How does a small helical protein grip a surface where exposed hydrocarbon and aromatic side chains lie among many acids? It has to cover the greasy patches without stranding charged groups away from water or a partner. The surface here is a mostly helical site on a PqqD family protein from a Flavobacteriaceae bacterium, and the binder is a 90-residue minibinder.

Target sequence: MNKITKIKITKEEYKNISKYTAIPIGIVFLEEKKGCYLQGNKEDFEKLLDKLSNYFVEHGTDKKEEINAIGYNIERLIDKLSIIYDEN

Starting binder: MKSIEEFEKEVEELEIKDDDEFGKKIKNKLLFYISLIEKAKDNKEKKMVAKKVKVGAKYSYRLLSEEPEKYEELVNLVEVLEELADELEQ

Predicted starting complex, target first:
Amino acid sequence: MNKITKIKITKEEYKNISKYTAIPIGIVFLEEKKGCYLQGNKEDFEKLLDKLSNYFVEHGTDKKEEINAIGYNIERLIDKLSIIYDEN
Amino acid sequence: MKSIEEFEKEVEELEIKDDDEFGKKIKNKLLFYISLIEKAKDNKEKKMVAKKVKVGAKYSYRLLSEEPEKYEELVNLVEVLEELADELEQ
Repeated sequence: MNKITKIKITKEEYKNISKYTAIPIGIVFLEEKKGCYLQGNKEDFEKLLDKLSNYFVEHGTDKKEEINAIGYNIERLIDKLSIIYDEN
Repeated sequence: MKSIEEFEKEVEELEIKDDDEFGKKIKNKLLFYISLIEKAKDNKEKKMVAKKVKVGAKYSYRLLSEEPEKYEELVNLVEVLEELADELEQ
């Protein structure tokens, strides 16, 4: 059974995610009074994480394989979205 | 050599204090990378996943190194993850 997960993000984070990759169709952006959220099941968030990690490898490091500003933004997004693995 | 299944169990069983948001984020990230390794089927996918995992491990290790004594267990797990990524390419 696919659990629906709602993850709080900022509007700026949503803009960055959308710039880096196409968001899987099953993930919905919600703008509510208390804040913004991404909502979807674990499989779709895993696809989003995979896409973000692809962008990280291609654009998130410089010629010396040091992490650049894009890379840090993506790592922070991965950290936030990886909450789908939290069993609590 | 530790299997991906044995490693996953070790990561899942690692206790992070409830107020340690940073430690919990690193643990969840390890589980994400484990899921990528588990899903890689052919040599092309395995090489791509290995690259993703190694870069992620390097970043995590860099952050953990700011408090290495506090995060010794997580550092060890990141190192094992990096070894598993090396094996995946072979």

All structures and binding outcomes here are computed rather than measured, and they may be mistaken. Each mutant is made from the baseline, the best design so far, and compared with it. Replacements are always in the binder, whose second and third helices face the site.

## V55L

Should V55L bind the target worse than the starting design? No, it is predicted to bind better. In helix 3, valine touches only the target's F56, while leucine also reaches V57 and T61. Nearby, binder M48 gains target V57, and binder Y59 trades contact with target I67 for a hydrogen bond to D79. The longer side chain probably covers this patch more fully. L55 enters the baseline.

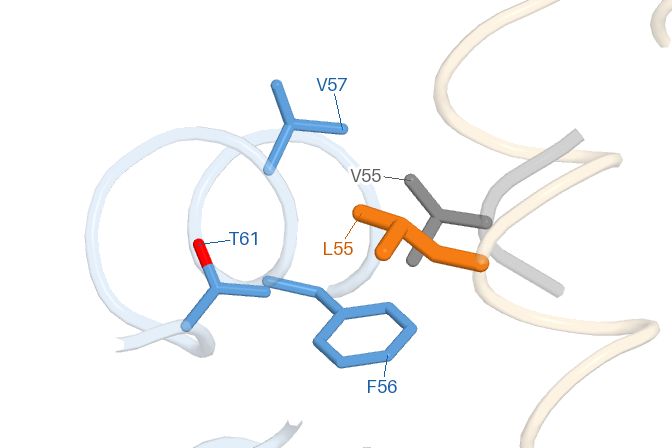
V55L beside target F56, V57 and T61, with the old side chain gray, the new one orange and target residues blue, as in every close-up. Here and below, any dashes link polar atoms that lie close in one sampled model; only those that persist from model to model count as bonds in the text.

## E12Q and N28D

Are E12Q and N28D together positive, negative or null for affinity? Strongly negative, by prediction, with no reliable bound pose. E12 in helix 1 only grazes target E87, whereas N28 in helix 2 rests against target S82, Y85 and D86. An aspartate there could repel D86, although neither replacement is tested alone.

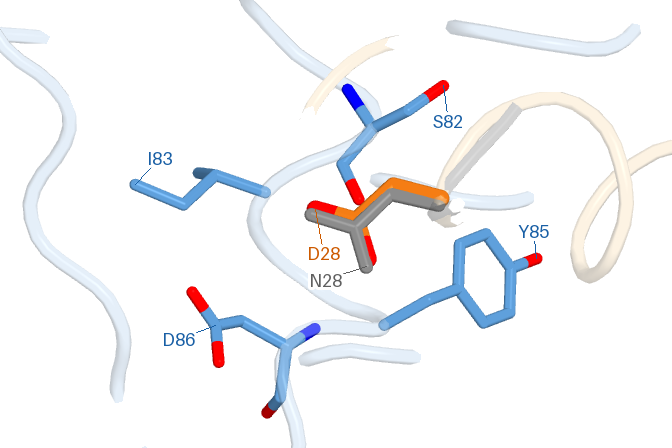
N28D overlaid on the baseline pose, near target S82, Y85 and D86.

## K51I and K58R

Would K51I with K58R make a stronger or weaker candidate? Much weaker, the model suggests, and its placement is uncertain. In the baseline's helix 3, K51 lies against target V57, while K58 bonds to the target's E65 backbone and forms a salt bridge with E66. Isoleucine is branched near the backbone and arginine has a broader tip, so either might fit badly.

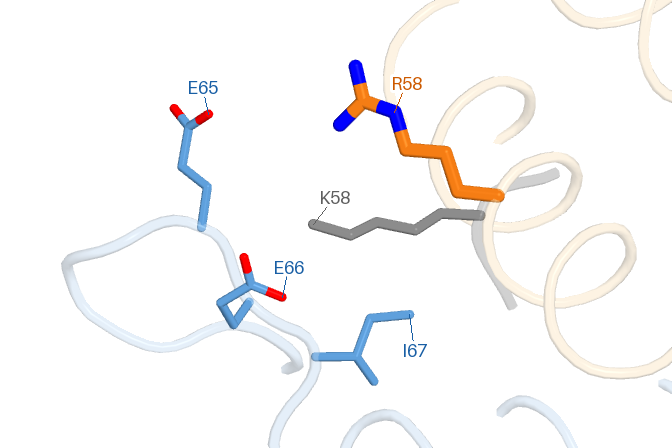
K58R overlaid on the baseline pose, near target E65, E66 and I67.

## L55V and Y59H

Is L55V with Y59H likely to strengthen binding? No, the pair is predicted to weaken it. Valine gives up target V57 and T61. Histidine, a turn along helix 3, keeps target Y72 and E75 and adds I67, but loses the hydrogen bond to D79. Undoing the earlier leucine gain may be explanation enough, so histidine's share is unclear.

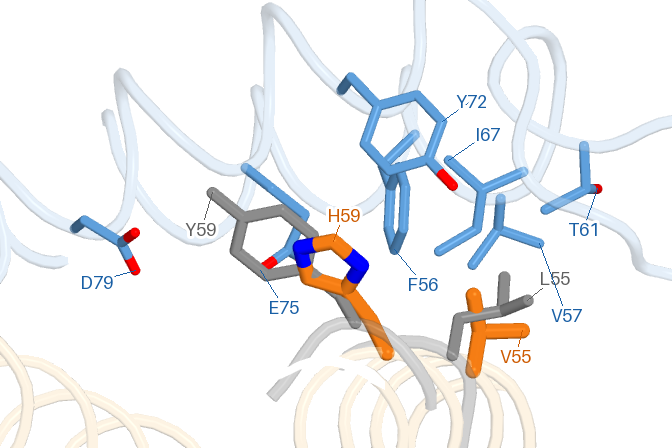
L55V and Y59H among target F56, V57, T61, Y72, E75 and D79.

## F32M and L55N

Should F32M with L55N bind worse than the baseline? Yes, far worse in the model, which finds no convincing complex. F32 in helix 2 normally sits among target L49, I78 and Y85, and L55 covers the patch around target F56. Swapping a flat ring for a flexible chain, and leucine for a polar amide, plausibly weakens both hydrophobic contacts.

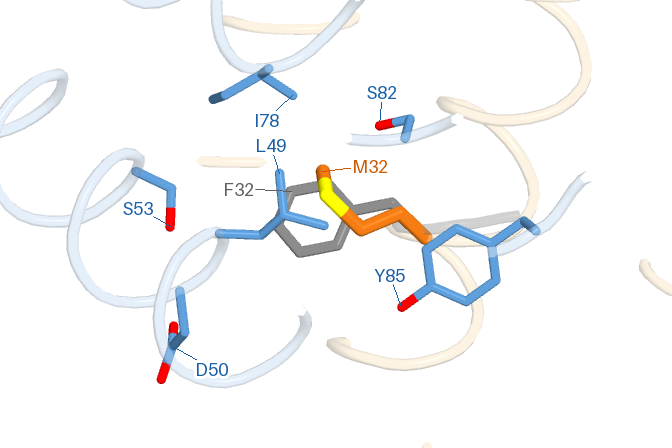
F32M overlaid on the baseline pose, among target L49, I78 and Y85.

## K29N and K52G

How do K29N and K52G rate for affinity? The pair is computed to be strongly negative, leaving the pose unresolved. K29 in helix 2 pairs with target E75 and D79. K52 in helix 3 pairs with target D50, hydrogen-bonds to N54 and lies along S53 and V57. Neither new residue can form a salt bridge, and glycine may also loosen the helix.

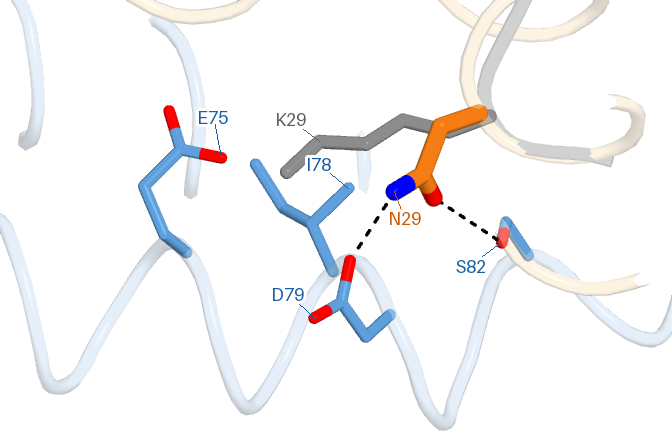
K29N near target E75, I78 and D79.

## N28G and S35A

Is the mutant with N28G and S35A a stronger or weaker candidate? Far weaker, by prediction. Glycine only brushes target S82 and Y85 and loses D86, while alanine cannot make serine's hydrogen bond to Y85. Binder K25 gains contact with target D79, but binder Y59 loses its bond to it. Trimming both helix 2 residues probably leaves the target's Y85 poorly held.

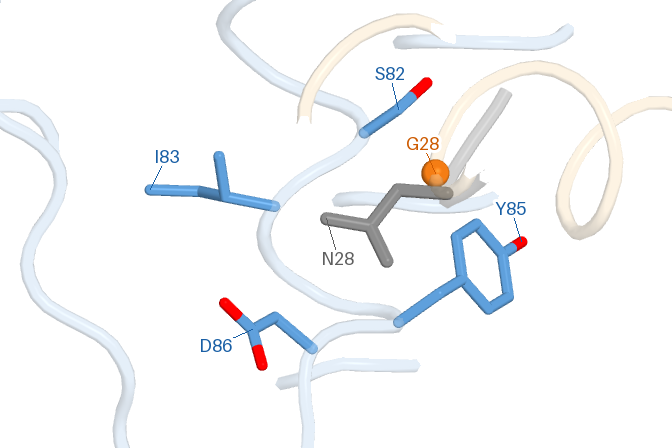
N28G beside target S82, Y85 and D86.

## N28D and F32Q

Are N28D and F32Q likely to strengthen binding? No, they are expected to weaken it severely, and no dependable pose emerges. The mutant would put an acid beside target D86 and a polar amide among target L49, I78 and Y85. Both are plausible costs, and this pairing cannot separate them.

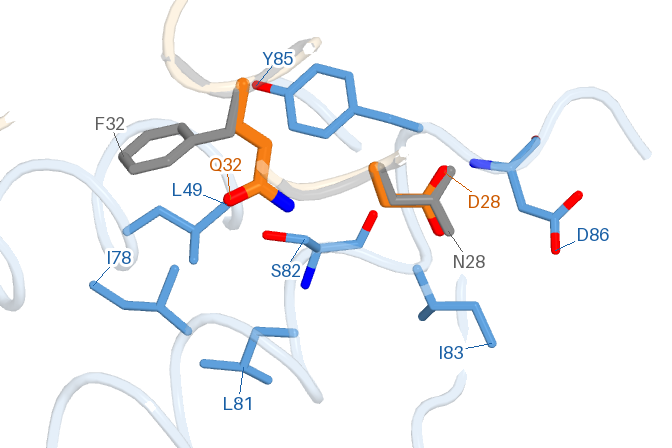
N28D and F32Q overlaid on the baseline pose, near target L49, I78, Y85 and D86.

## Y59F

Should Y59F bind worse than the baseline? No, it is predicted to bind about equally well. Removing the hydroxyl ends the hydrogen bond to target D79, but the ring stays against Y72 and E75 and picks up I67. The bond therefore looks dispensable, or is offset by the new packing. The baseline keeps Y59.

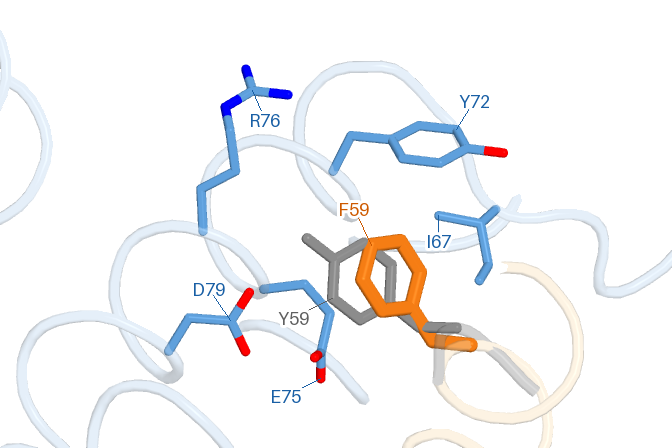
Y59F beside target I67, Y72, E75 and D79.

## K29R and Y59L

Is K29R with Y59L positive, negative or null for affinity? Negative, according to the model. Arginine preserves the salt bridges to target E75 and D79 but no longer lies against I78. Leucine still meets target Y72 and E75, without bonding to D79. Since Y59F tolerates losing that bond, the missing ring or lysine's lost packing is the likelier cause.

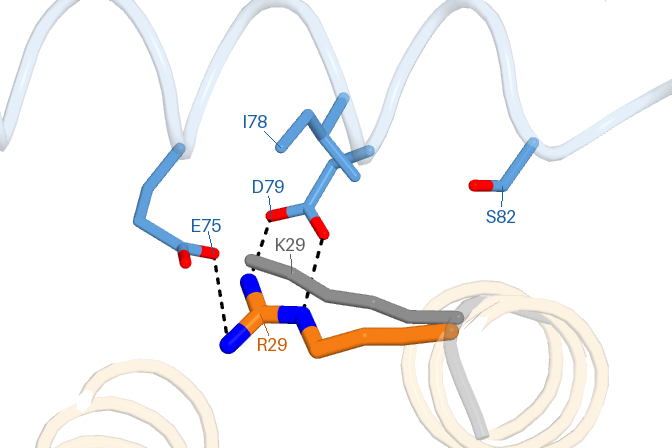
K29R near target E75, I78 and D79.

## F32G

Would F32G be a stronger or weaker candidate? Much weaker, the prediction says, with no trustworthy docking. This single replacement removes the ring lodged among target L49, I78 and Y85. It points to F32 as an anchor, although glycine's poor helix propensity may add to the damage.

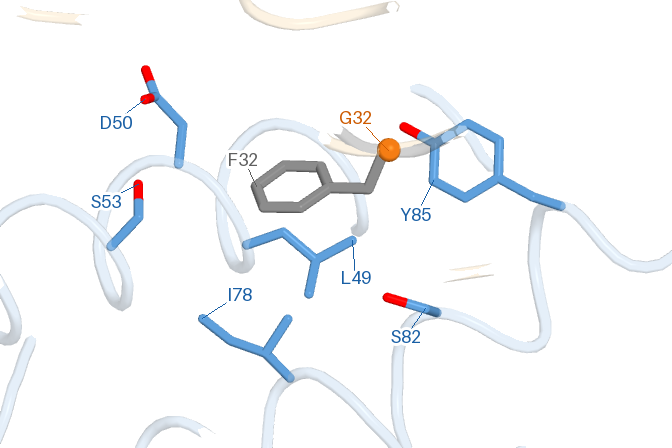
F32G overlaid on the baseline pose, among target L49, I78 and Y85.

## R62E and L84H

Is R62E with L84H likely to strengthen binding? Yes, a gain is predicted. In helix 3, glutamate keeps arginine's hydrogen bond to target Y72 but forfeits the salt bridge to E66, and binder K58 loses its bond to the target's E65 backbone. Position 84, in helix 4, has no lasting target contact either way. These contacts do not explain the improvement. Both replacements join the baseline.

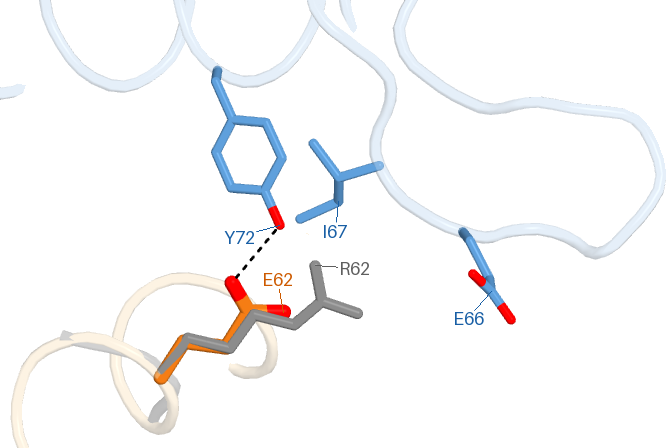
R62E near target E66, I67 and Y72.

## K29T and E62W

Should K29T with E62W bind worse than the new baseline? Yes, it is expected to. Threonine hydrogen-bonds to target D79 but loses lysine's salt bridges and its contact with I78. Tryptophan leans on target Y72 instead of bonding to it, and binder Y59 releases target D79. Lost charge pairing is a reasonable suspect, though tryptophan may contribute.

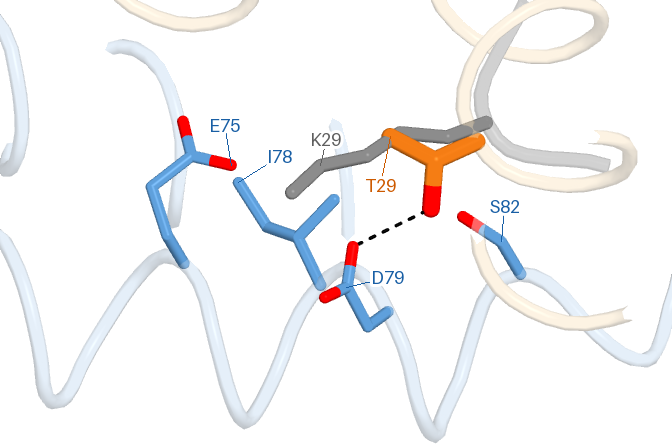
K29T near target E75, I78 and D79.

## F32W

How does F32W rate for affinity? Negative, in the model. Tryptophan touches the same target residues as phenylalanine, L49, S53, I78 and Y85, and binder K58 even gains packing against target E66. The contacts give no clear reason, though the larger ring may fit less comfortably. F32 stays.

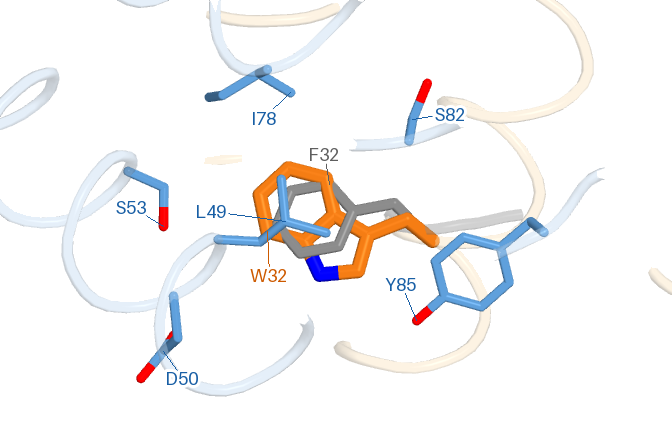
F32W among target L49, S53, I78 and Y85.

## K29L and L36Y

Would K29L with L36Y be a stronger or weaker candidate? It is predicted to be far weaker, with no settled binding position. Leucine cannot balance the charges of target E75 and D79 as K29 does. Further along helix 2, L36 only skims target D50 and S53, and a bulky tyrosine might crowd them.

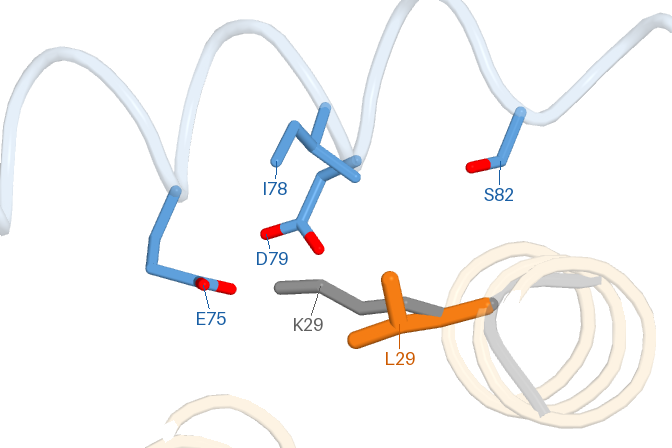
K29L overlaid on the baseline pose, near target E75, I78 and D79.

## N28Q and K51H

Are N28Q and K51H likely to strengthen binding? No, a large loss is predicted, and the complex cannot be modelled with confidence. Glutamine lengthens the amide that fits against target S82, Y85 and D86. Histidine puts a mostly neutral ring where lysine's chain meets target V57. Shape could matter at either position, but the cause is unresolved.

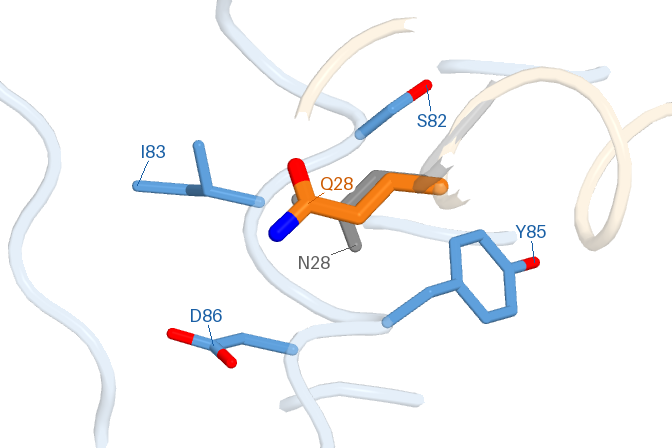
N28Q beside target S82, Y85 and D86.

## E12K and F22V

Should E12K with F22V bind worse than the baseline? No, the model expects better binding. K12 just reaches target E87, and position 22 in helix 2 makes no persistent contact before or after. Binder K25, K58 and E62 gain packing against target D79, E66 and Y72, respectively. A more favorable charge or a subtle shift of the helices could be responsible. Both replacements are carried forward.

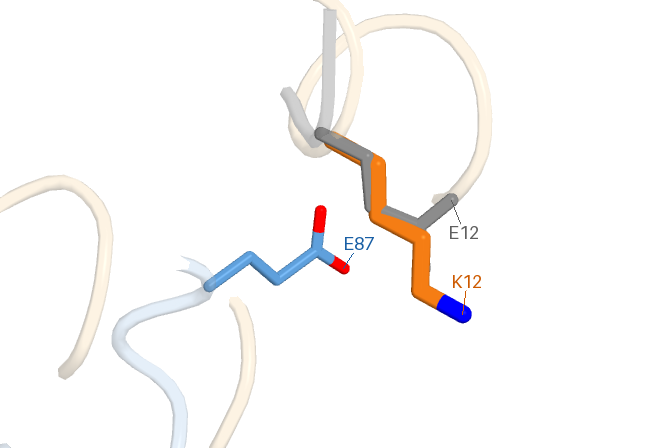
E12K near target E87.

## F32W and L81A

Is F32W with L81A positive, negative or null for affinity? Null, by prediction. Tryptophan keeps target L49, S53, I78 and Y85 but loses D50, while binder position 81 in helix 4 stays off the interface. Binder K12 gains a salt bridge to target E87, as binder L36, K52 and K58 shed some packing. Either L81A or the updated baseline might explain why tryptophan is now tolerated. Neither replacement is kept.

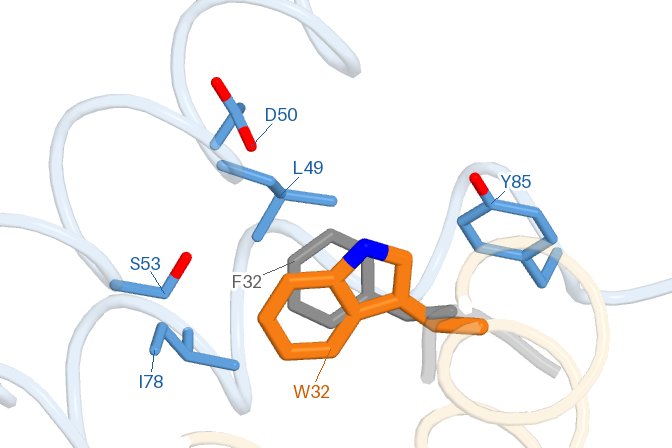
F32W among target L49, D50, S53, I78 and Y85.

## S35M and K51L

Would S35M with K51L be a stronger or weaker candidate? Neither, as its predicted binding is about the same. Methionine trades a faint contact with target Y85 for packing on E46, and leucine retains target V57. Binder N28 gains a bond to the target's S82 backbone. However, binder F32 loses target I78, K39 its salt bridge to target E46, and K52 its bond to target S53. Gains and losses may cancel, and the baseline stands.

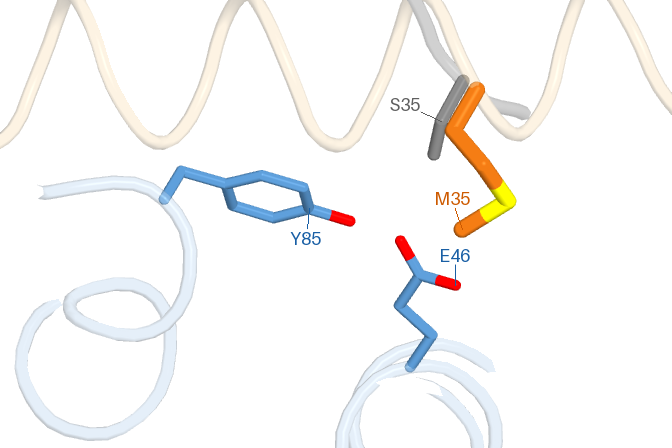
S35M near target E46 and Y85.

## What this target wants

The best design carries E12K, F22V, V55L, R62E and L84H. Its interface is confidently modelled, and it is predicted to bind far better than the start.

Final binder: MKSIEEFEKEVKELEIKDDDEVGKKIKNKLLFYISLIEKAKDNKEKKMVAKKVKLGAKYSYELLSEEPEKYEELVNLVEVLEEHADELEQ

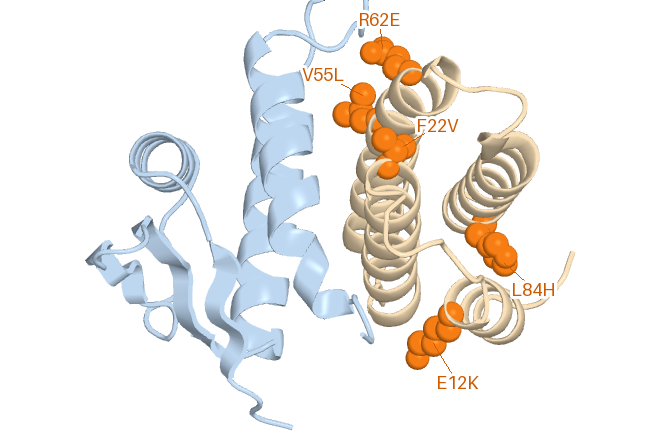
The final complex, with the target pale blue, the binder pale orange and side chains that differ from the start as orange spheres.

The predictions favor hydrophobic anchors on both contacting helices: phenylalanine at binder position 32, among target L49, I78 and Y85, and leucine at 55, across target F56, V57 and T61. At binder position 59, tyrosine or phenylalanine serves against target Y72 and E75.

Around these anchors, the favored designs keep binder K29 at target E75 and D79, K52 at target D50, and the compact, neutral N28 beside target D86. That evidence comes from paired replacements and is less certain, as is the individual worth of K12, V22, E62 and H84.

The predictions argue against removing the ring at binder position 32, and enlarging it brings no gain. They also caution against shrinking L55 or making it polar, replacing K29 or K52 with neutral residues, and changing the size or charge of N28.